# Designing a Nanobody Against a Nitrospira DUF2442 Domain-Containing Protein

The target is a DUF2442 domain-containing protein from Nitrospira, possibly one domain of it.

Target sequence: MVTNEPRISTIEVSDETITAQLTDGRKISVPLVWSWRLTNATPEQRKNFQIIGNGHGVHWPDVDEDISAIGMLEGLPARPVKHPV

Starting nanobody, the first parent, numbered sequentially along the chain: QVQLVESGGGLVQVGGSLRLSCVVSGSIFSRSMVGWYRQAPGKRREMVADITSDGYTEYAGSVKGRFTISRDNAKKTSYLQMNNVKPEDTGVYYCRLLFFTAYWGQGTQVTVSS

In silico complex, binder last:
């Protein structure tokens, strides 16, 4: 049961990481290279973000990138597997 | 592979109603934020409605009170119920699935005629 989904209060993009501060006190960093669009963005474009979905995600209008809090916590999306593990 | 297929678009009269559907192939649907976006000719694509995995909804001001987004996790489907449509609602409507990053459907045309 998903009743307390993670919510982002703020986000920072460095030359190597994307780091989210969550409202429950956790701090999550993922490699910048997970986002092609942010990797190729200028520092100014990386700083221009909007919190969306009441903290469920972040939108960067200058590079048209969206990243979800759940995706950051669970990592890069797994493709549907053809064969069960 | 994650694939999104929109359907339900078409011609609708001003003041009428239309229901769009987005069927998603992929196990990440139930944990993803789902959205509907639209693009009119000569304009940027804009958010219309979003629904989070836990059911929080958000609407563009121009459609609030007229459109309703919903989801059925068992069917891996999102719906956009469009009521009291206006000429400015004309455009291509895209389903968007957000897990880590966004996945987009091909779009379905909605045309509002007077």
């Amino acid at each position: 049961m998903v009743t307390n989904e993670p919510r982002i209060s703020t986000i920072e993009v460095s030359d190597e990481t994307i780091t989210a501060q969550l409202t429950d006190g956790r701090k999550i960093s993922v490699p910048l290279v997970w986002s092609w669009r942010l990797t190729n963005a200028t520092p100014e474009q990386r700083k221009n973000f909007q919190i969306i979905g009441n903290g469920h995600g972040v939108h960067w209008p200058d590079v048209d990138e969206d990243i979800s809090a759940i995706g950051m916590l669970e990592g890069l999306p797994a493709r549907p597997v053809k064969h069960p593990v | 592979q994650v694939q999104l297929v929109e359907s339900g678009g078409g011609l609708v009269q001003v003041g009428g109603s239309l229901r769009l559907s987005c069927v998603v192939s992929g196990s990440i649907f139930s944990r993803s934020m789902v959205g509907w976006y639209r693009q009119a000719p000569g304009k940027r694509r804009e958010m219309v409605a979003d629904i989070t995995s836990d059911g929080y909804t958000e609407y563009a001001g121009s459609v609030k009170g007229r459109f309703t987004i919903s989801r059925d996790n068992a069917k891996k489907t999102s719906y956009l119920q469009m009521n009291n449509v206006k000429p400015e609602d004309t455009g291509v409507y895209y389903c968007r699935l957000l897990f880590f990053t966004a996945y987009w459907g091909q779009g379905t045309q909605v045309t509002v005629s007077s």

Every structure and outcome below is a structure prediction model's output, and no experiment has checked any of them.

## Trial 1: Thr101 to Ser

Problem: Thr101 sits in the nanobody's CDR3. What happens if serine replaces it, keeping the hydroxyl but losing a methyl group?

Solution: The mutation is predicted to be neutral, and the parent stays as it is. Thr101 makes only slight contact with target Glu65, Asp66 and Ile67. Ser101 still grazes the two acidic residues but no longer reaches Ile67. The missing methyl probably matters little because the contact is so light to begin with.

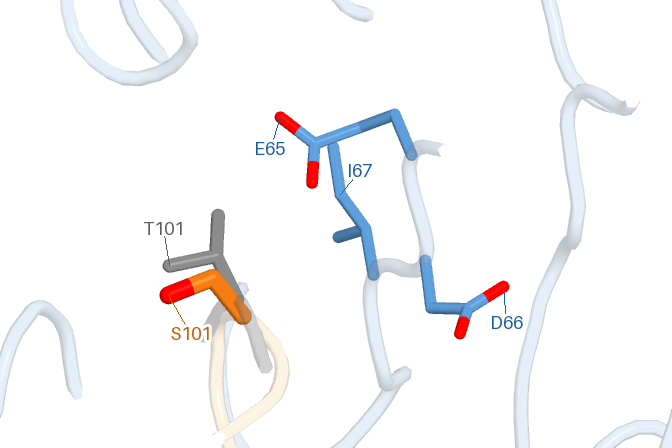
Thr101 to Ser beside target residues Glu65, Asp66 and Ile67 (old side chain gray, new one orange, target residues blue). These views use one predicted model apiece and draw its polar contacts as dashes; a bond that most other predictions lack is treated as absent in the text.

## Trial 2: Phe100 to Val

Problem: Phe100 is also in CDR3. Valine is nonpolar too, but smaller and not aromatic. Can it do the same job?

Solution: Predicted affinity is far lower, so Phe100 stays. In the parent, its ring packs against a nonpolar stretch of the target: Val30, Trp34, Ile67, Gly71, Met72 and Leu76. Its backbone also hydrogen-bonds with the backbone of Ser68. With Val100 the model no longer places the nanobody with confidence, so no new contacts can be read. A likely reason is that valine is too small to cover this surface.

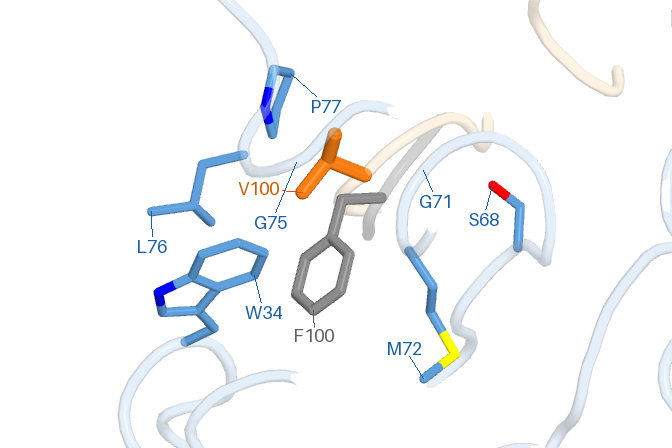
Phe100 to Val, laid onto the earlier design's pose, near target residues including Trp34, Gly71 and Leu76.

## Trial 3: Ser53 to Pro, Tyr56 to Glu, Thr101 to Leu

Problem: Three mutations arrive together, two in CDR2 and one in CDR3. How does the set compare with the parent?

Solution: The set is computed to be unfavorable, and none of it is kept. Ser53 hydrogen-bonds to target Glu5, while Pro53 only packs against it. Tyr56 gives up its packing on Gly53 and Asn54, and Glu56 forms a salt bridge with Arg7 instead. Leu101 packs on Glu65. Nearby, the nanobody's Asp54 loses its hydrogen bond to His56. Proline's side chain cannot hydrogen-bond, which may be part of the cost, but the trial does not separate the three.

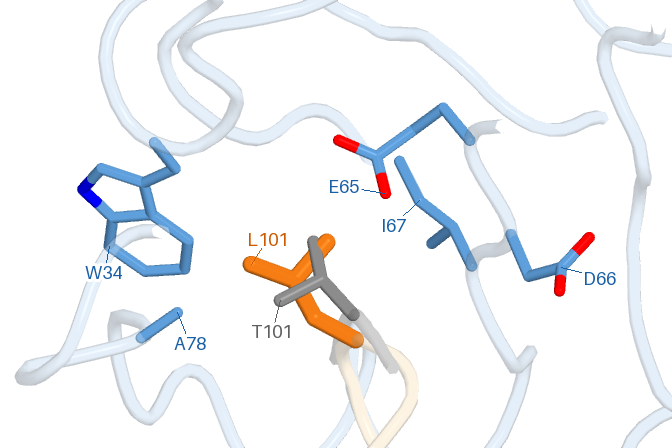
Thr101 to Leu, with target residues Trp34, Glu65, Asp66, Ile67 and Ala78.

## Trial 4: Phe99 to Trp

Problem: Phe99 is the neighbor of Phe100 in CDR3. What does a larger aromatic side chain do here?

Solution: Predicted affinity is higher, and Trp99 is carried forward in a new parent. Phe99 packs on target Ile70, Gly71 and Glu74, and its backbone hydrogen-bonds to Ser68. Trp99 keeps all of these contacts. Elsewhere, the nanobody's Asp54 no longer sits close to the like-charged Glu5. Since the contacts at position 99 are the same in kind, the gain may come from tryptophan's larger aromatic surface.

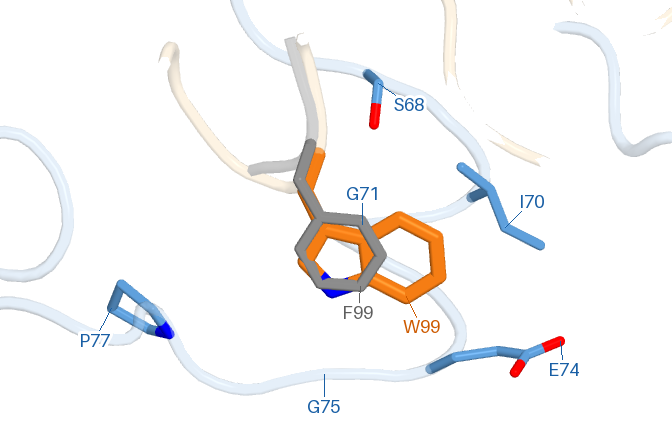
Phe99 to Trp, with target residues including Ser68, Ile70, Gly71 and Glu74.

## Trial 5: Met33 to Ile, Phe100 to Tyr

Problem: Met33 is in CDR1 and Phe100 in CDR3. One mutation changes the shape of a nonpolar side chain, and the other adds a hydroxyl to an aromatic ring. What do they do as a pair?

Solution: The pair is predicted to be strongly deleterious, and the parent is unchanged. Met33 packs on target Ile52 and Gly53, whereas Ile33 packs on His56. Tyr100 keeps Trp34 and Gly71 but loses Val30, Ile67 and Met72, along with the backbone hydrogen bond to Ser68. Reduced nonpolar contact probably contributes, though this trial cannot say which mutation is responsible.

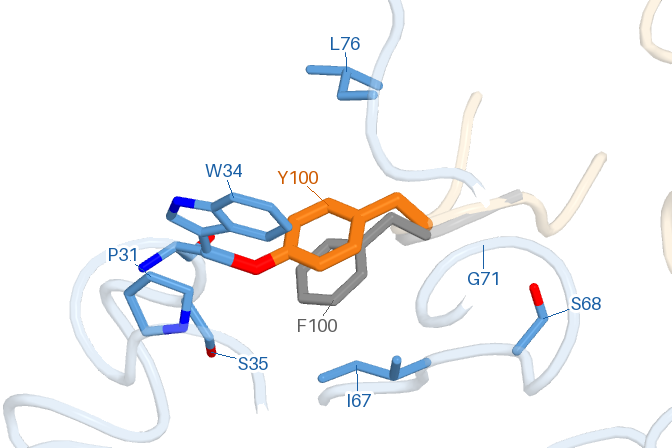
Phe100 to Tyr, with target residues including Trp34, Ile67, Ser68 and Gly71.

## Trial 6: Phe100 to Tyr

Problem: Now the CDR3 mutation is made alone, in the same parent. Is a tyrosine at position 100 acceptable when Met33 is left in place?

Solution: Predicted affinity is again far lower, and Phe100 remains. Yet Tyr100 packs on the same target residues as Phe100, namely Val30, Trp34, Ile67, Gly71 and Met72, and adds Leu76. The backbone hydrogen bond with Ser68 survives as well. The contacts do not explain this result.

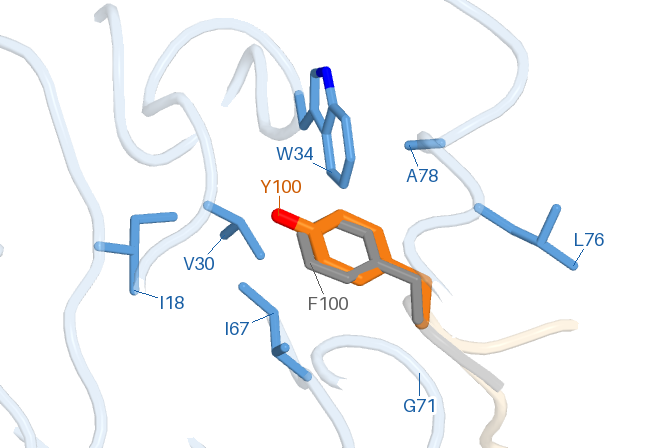
Phe100 to Tyr, with target residues including Val30, Trp34, Ile67 and Leu76.

## Trial 7: Asp54 to Leu, Trp99 to Arg, Thr101 to Ser

Problem: Asp54 in CDR2 loses its charge, Trp99 in CDR3 gains one, and Thr101 is trimmed to serine. What is the combined effect?

Solution: The combination is computed to be highly unfavorable, and the parent stands. Asp54 forms a salt bridge with target Arg7, and Trp99 packs on Ile70, Gly71 and Glu74. For the triple variant, the model finds no placement it trusts. Swapping a large aromatic for a charged chain beside Ile70 is a plausible cause, but the mutations are not tested separately here.

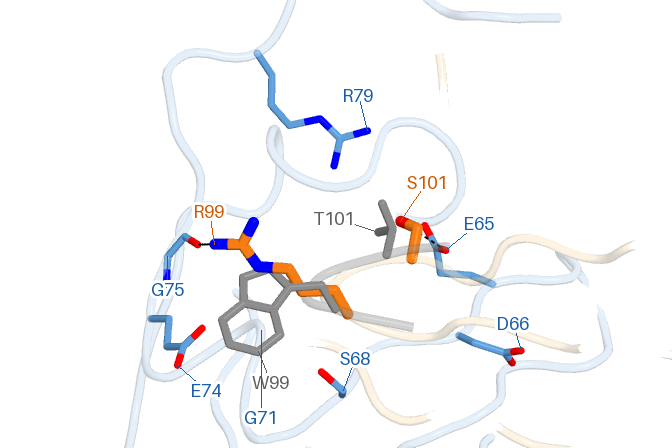
Trp99 to Arg and Thr101 to Ser, with target residues including Asp66, Ser68, Gly71 and Glu74.

## Trial 8: Arg31 to Tyr, Met33 to Lys

Problem: Both positions lie in CDR1. A positive charge leaves position 31, and another appears at position 33. Does the nanobody tolerate the shift?

Solution: The double mutation is predicted to be strongly deleterious, so neither change is kept. Arg31 forms a salt bridge with target Glu74, and Met33 packs on Ile52 and Gly53. The variant's pose is too uncertain to show what replaces them. Tyrosine carries no charge to pair with Glu74, which may explain some of the loss, but the share of each mutation is unknown.

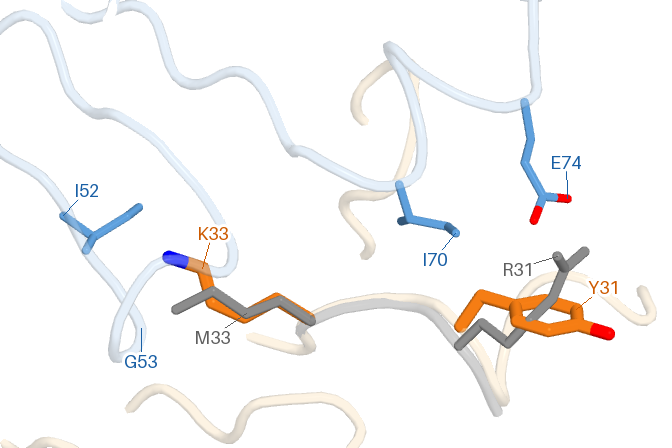
Arg31 to Tyr and Met33 to Lys, laid onto the earlier design's pose, with target residues Ile52, Gly53, Ile70 and Glu74.

## Trial 9: Arg96 to Asp

Problem: Arg96 is in CDR3. What follows when its positive charge becomes a negative one?

Solution: Predicted affinity is far lower, and Arg96 stays. It forms a salt bridge with target Asp66, and Asp96 instead puts a like charge close by. Other contacts shift too. Thr101 gains hydrogen bonds to Arg37 and Glu65, and Phe100 packs on Ser35 but loses its backbone bond with Ser68. Leu98 no longer packs on Ile67. Losing an attractive charge pair likely hurts in this parent.

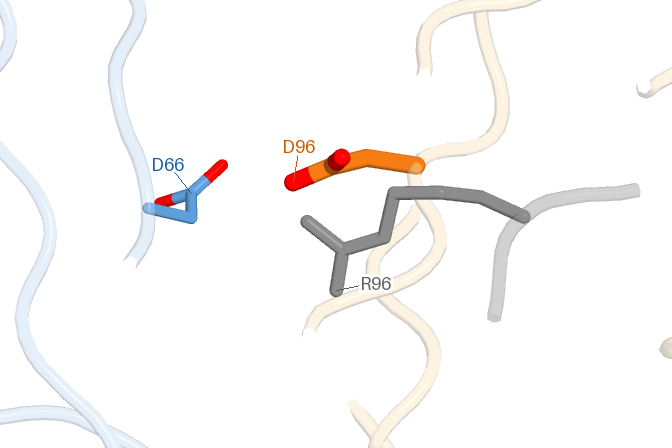
Arg96 to Asp beside target residue Asp66.

## Trial 10: Arg96 to Asp, Phe100 to Tyr

Problem: Both CDR3 mutations have now been seen alone in this parent. What happens when they are made together?

Solution: The pair is computed to be favorable, and Asp96 and Tyr100 both enter the new parent. Asp96 still sits near the like-charged Asp66, but now also packs on it. Tyr100 packs on target Trp34, Gly75 and Leu76, a different set from Phe100's. Arg31 adds packing on Glu74, Met33 packs on His56, and Tyr37 hydrogen-bonds to His59. Trp99 loses one of its backbone hydrogen bonds to Ser68. Each mutation alone is strongly deleterious, so the benefit appears to depend on the combination. The contacts do not fully show why.

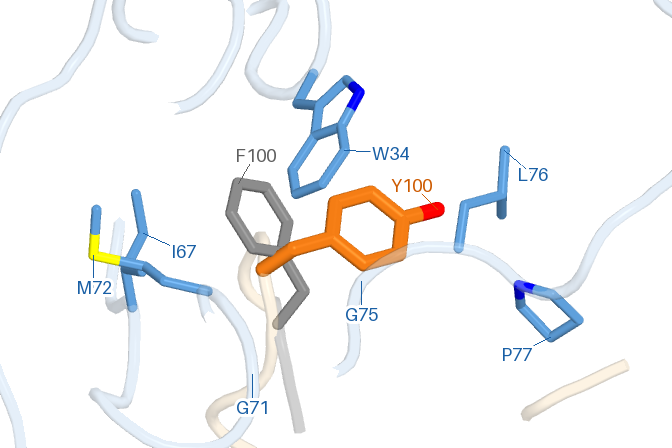
Phe100 to Tyr, with target residues including Trp34, Gly71, Gly75 and Leu76.

## Trial 11: Arg31 to Leu, Tyr100 to Phe, Thr101 to Ser

Problem: In the new parent, Arg31 becomes nonpolar, Tyr100 returns to phenylalanine, and Thr101 loses a methyl. Where does that leave the design?

Solution: The set is predicted to be strongly deleterious, and the parent is kept. Arg31 both packs on target Glu74 and forms a salt bridge with it, Tyr100 packs on Trp34, Gly75 and Leu76, and Thr101 hydrogen-bonds to Arg37 and Glu65. The model offers no reliable pose for the variant. Leucine cannot replace arginine's charge, a likely but unisolated part of the loss.

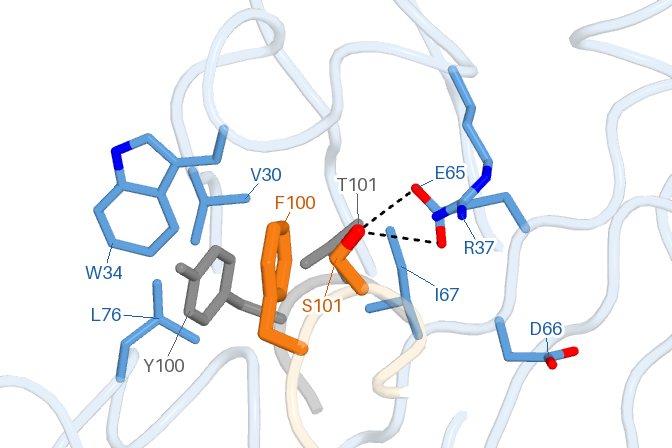
Tyr100 to Phe and Thr101 to Ser, with target residues including Trp34, Arg37, Glu65 and Asp66.

## Trial 12: Ile28 to Thr, Asp50 to Met

Problem: Ile28 is in CDR1 and Asp50 in CDR2. One position becomes more polar, the other less. What is the net effect?

Solution: Predicted affinity is much lower, and both original residues stay. Ile28 has no steady contact with the target, and Asp50 only brushes Ile52 and Gly53. The variant has no dependable pose. Contacts this sparse do not explain so large a drop, and neither mutation can be singled out.

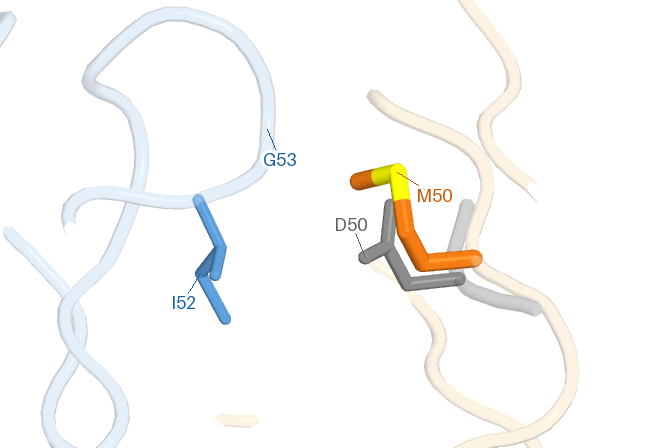
Asp50 to Met, with target residues Ile52 and Gly53.

## Trial 13: Ser53 to His

Problem: Ser53 in CDR2 is small and polar. Histidine is also polar, but much larger. Does the extra size count?

Solution: The change is predicted to be neutral, and the parent keeps Ser53. Serine hydrogen-bonds to target Glu5. His53 retains that bond and adds packing on Glu5 and Ile70. The shared hydrogen bond may be what matters most here.

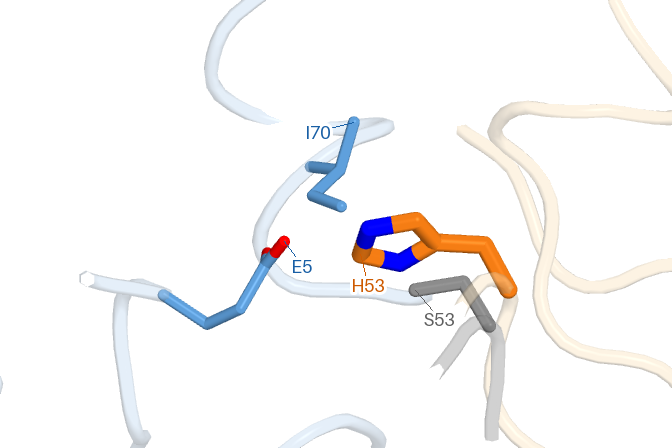
Ser53 to His, with target residues Glu5 and Ile70.

## Trial 14: Ala102 to Ser

Problem: Ala102 lies near the end of CDR3. What does a hydroxyl group add?

Solution: No real change in affinity is predicted, and Ala102 remains. Its backbone hydrogen-bonds to target Arg37, Glu65 and Asp66, and all of those bonds persist. The side chain of Ser102 adds hydrogen bonds to Glu65 and to the backbone of Asp66, while the packing on Asp66 goes. The backbone probably does most of the work at this position.

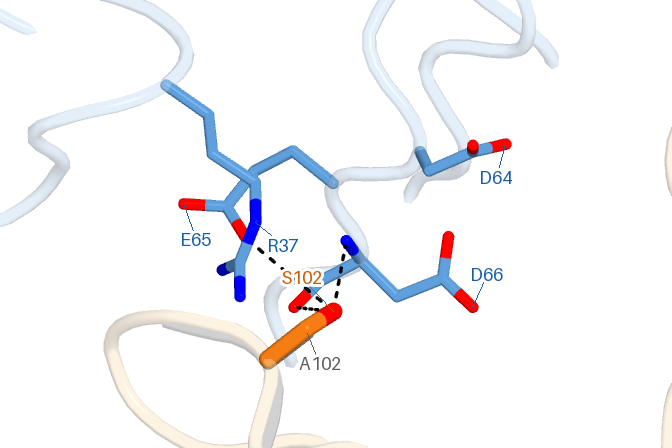
Ala102 to Ser, with target residues Arg37, Asp64, Glu65 and Asp66.

## Trial 15: Tyr100 to Ser

Problem: Tyr100 in CDR3 has both a ring and a hydroxyl. Is the hydroxyl enough without the ring?

Solution: The mutation is computed to be highly unfavorable, and Tyr100 stays. Its packing on target Trp34, Gly75 and Leu76 gives way to faint contact with Trp34, Asp66, Ile67 and Ala78. Leu98 shifts from Ile67 to Ile52, and Trp99 picks up Leu76. Loss of the aromatic ring is the likely cause.

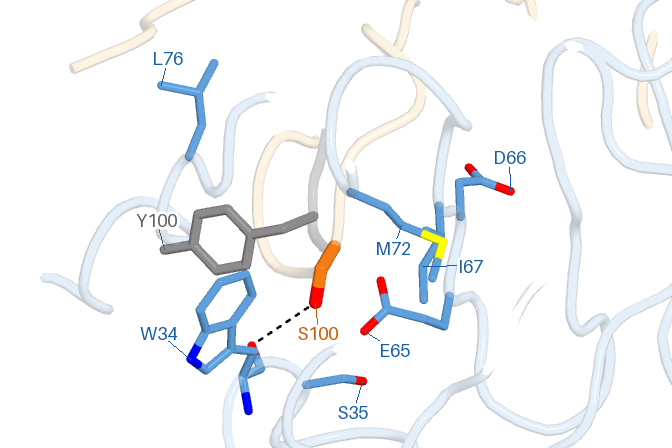
Tyr100 to Ser, with target residues including Trp34, Asp66, Ile67 and Leu76.

## Trial 16: Ser32 to Ala, Asp50 to Met, Asp54 to Glu

Problem: Ser32 is in CDR1, and the other two positions are in CDR2. One side chain loses a hydroxyl, one swaps charge for a nonpolar chain, and one keeps its charge but grows longer. How does the trio fare?

Solution: The trio is predicted to be beneficial, and all three mutations are carried forward. Position 32 has no steady target contact before or after. Met50 packs on target Ile52 and Gly53, which Asp50 only grazes. Glu54 keeps the hydrogen bond to Thr3 and packs on Thr3 and Glu5, despite the like charge of Glu5. Met33, Arg44 and Tyr56 also gain packing, on Ser68, Pro61 and His56. More nonpolar contact may help, but the credit cannot be divided.

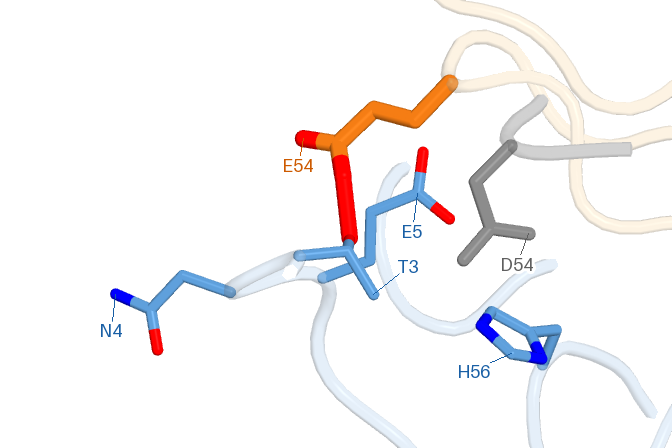
Asp54 to Glu, with target residues Thr3, Asn4, Glu5 and His56.

## The final design

The last parent is the overall best, with predicted affinity far higher than the starting design's. It carries Ala32, Met50, Glu54, Asp96, Trp99 and Tyr100.

Final sequence: QVQLVESGGGLVQVGGSLRLSCVVSGSIFSRAMVGWYRQAPGKRREMVAMITSEGYTEYAGSVKGRFTISRDNAKKTSYLQMNNVKPEDTGVYYCDLLWYTAYWGQGTQVTVSS

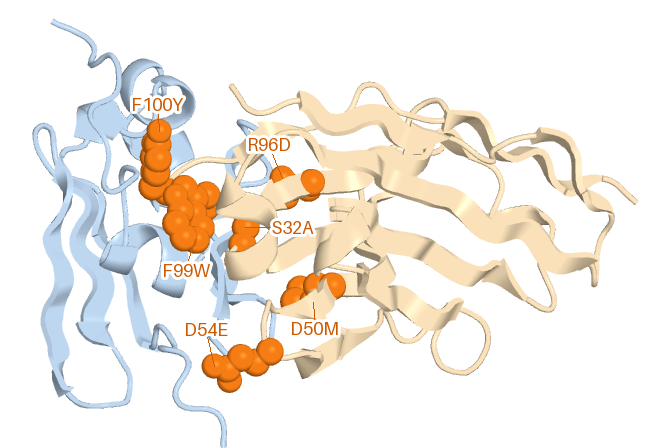
The whole final complex, with the target pale blue, the nanobody pale orange, and the side chains that differ from the start as orange spheres.

## What this target wants from a binder

The predictions favor a CDR3 built around two neighboring aromatics. At position 99, tryptophan beats phenylalanine beside target Ile70, Gly71 and Glu74. Position 100 needs a ring near Trp34: valine and serine are both strongly deleterious. Which ring suits depends on position 96. Phenylalanine works with Arg96 and tyrosine with Asp96, while either single swap fails, so these two positions are best designed together.

Beside them, Thr101 and Ala102 tolerate serine when changed alone, so small residues suffice. Position 102 holds target Arg37, Glu65 and Asp66 largely through its backbone.

In CDR1, the predictions favor a positive charge at position 31 to meet Glu74, and methionine at 33. Replacements at both fail, but only in combinations, so the lesson is tentative.

In CDR2, position 53 does well with a side chain that hydrogen-bonds to Glu5, whether serine or histidine. An acidic residue at 54 and tyrosine at 56 look useful, though neither is tested alone. Met50 appears in one losing set and one winning set, so its value depends on context or on its partners.

What to avoid, then, is shrinking the ring at position 100, or judging positions 96 and 100 one at a time. Removing the charge at 31 or placing one at 99 also looks risky, with the doubt that combined mutations leave.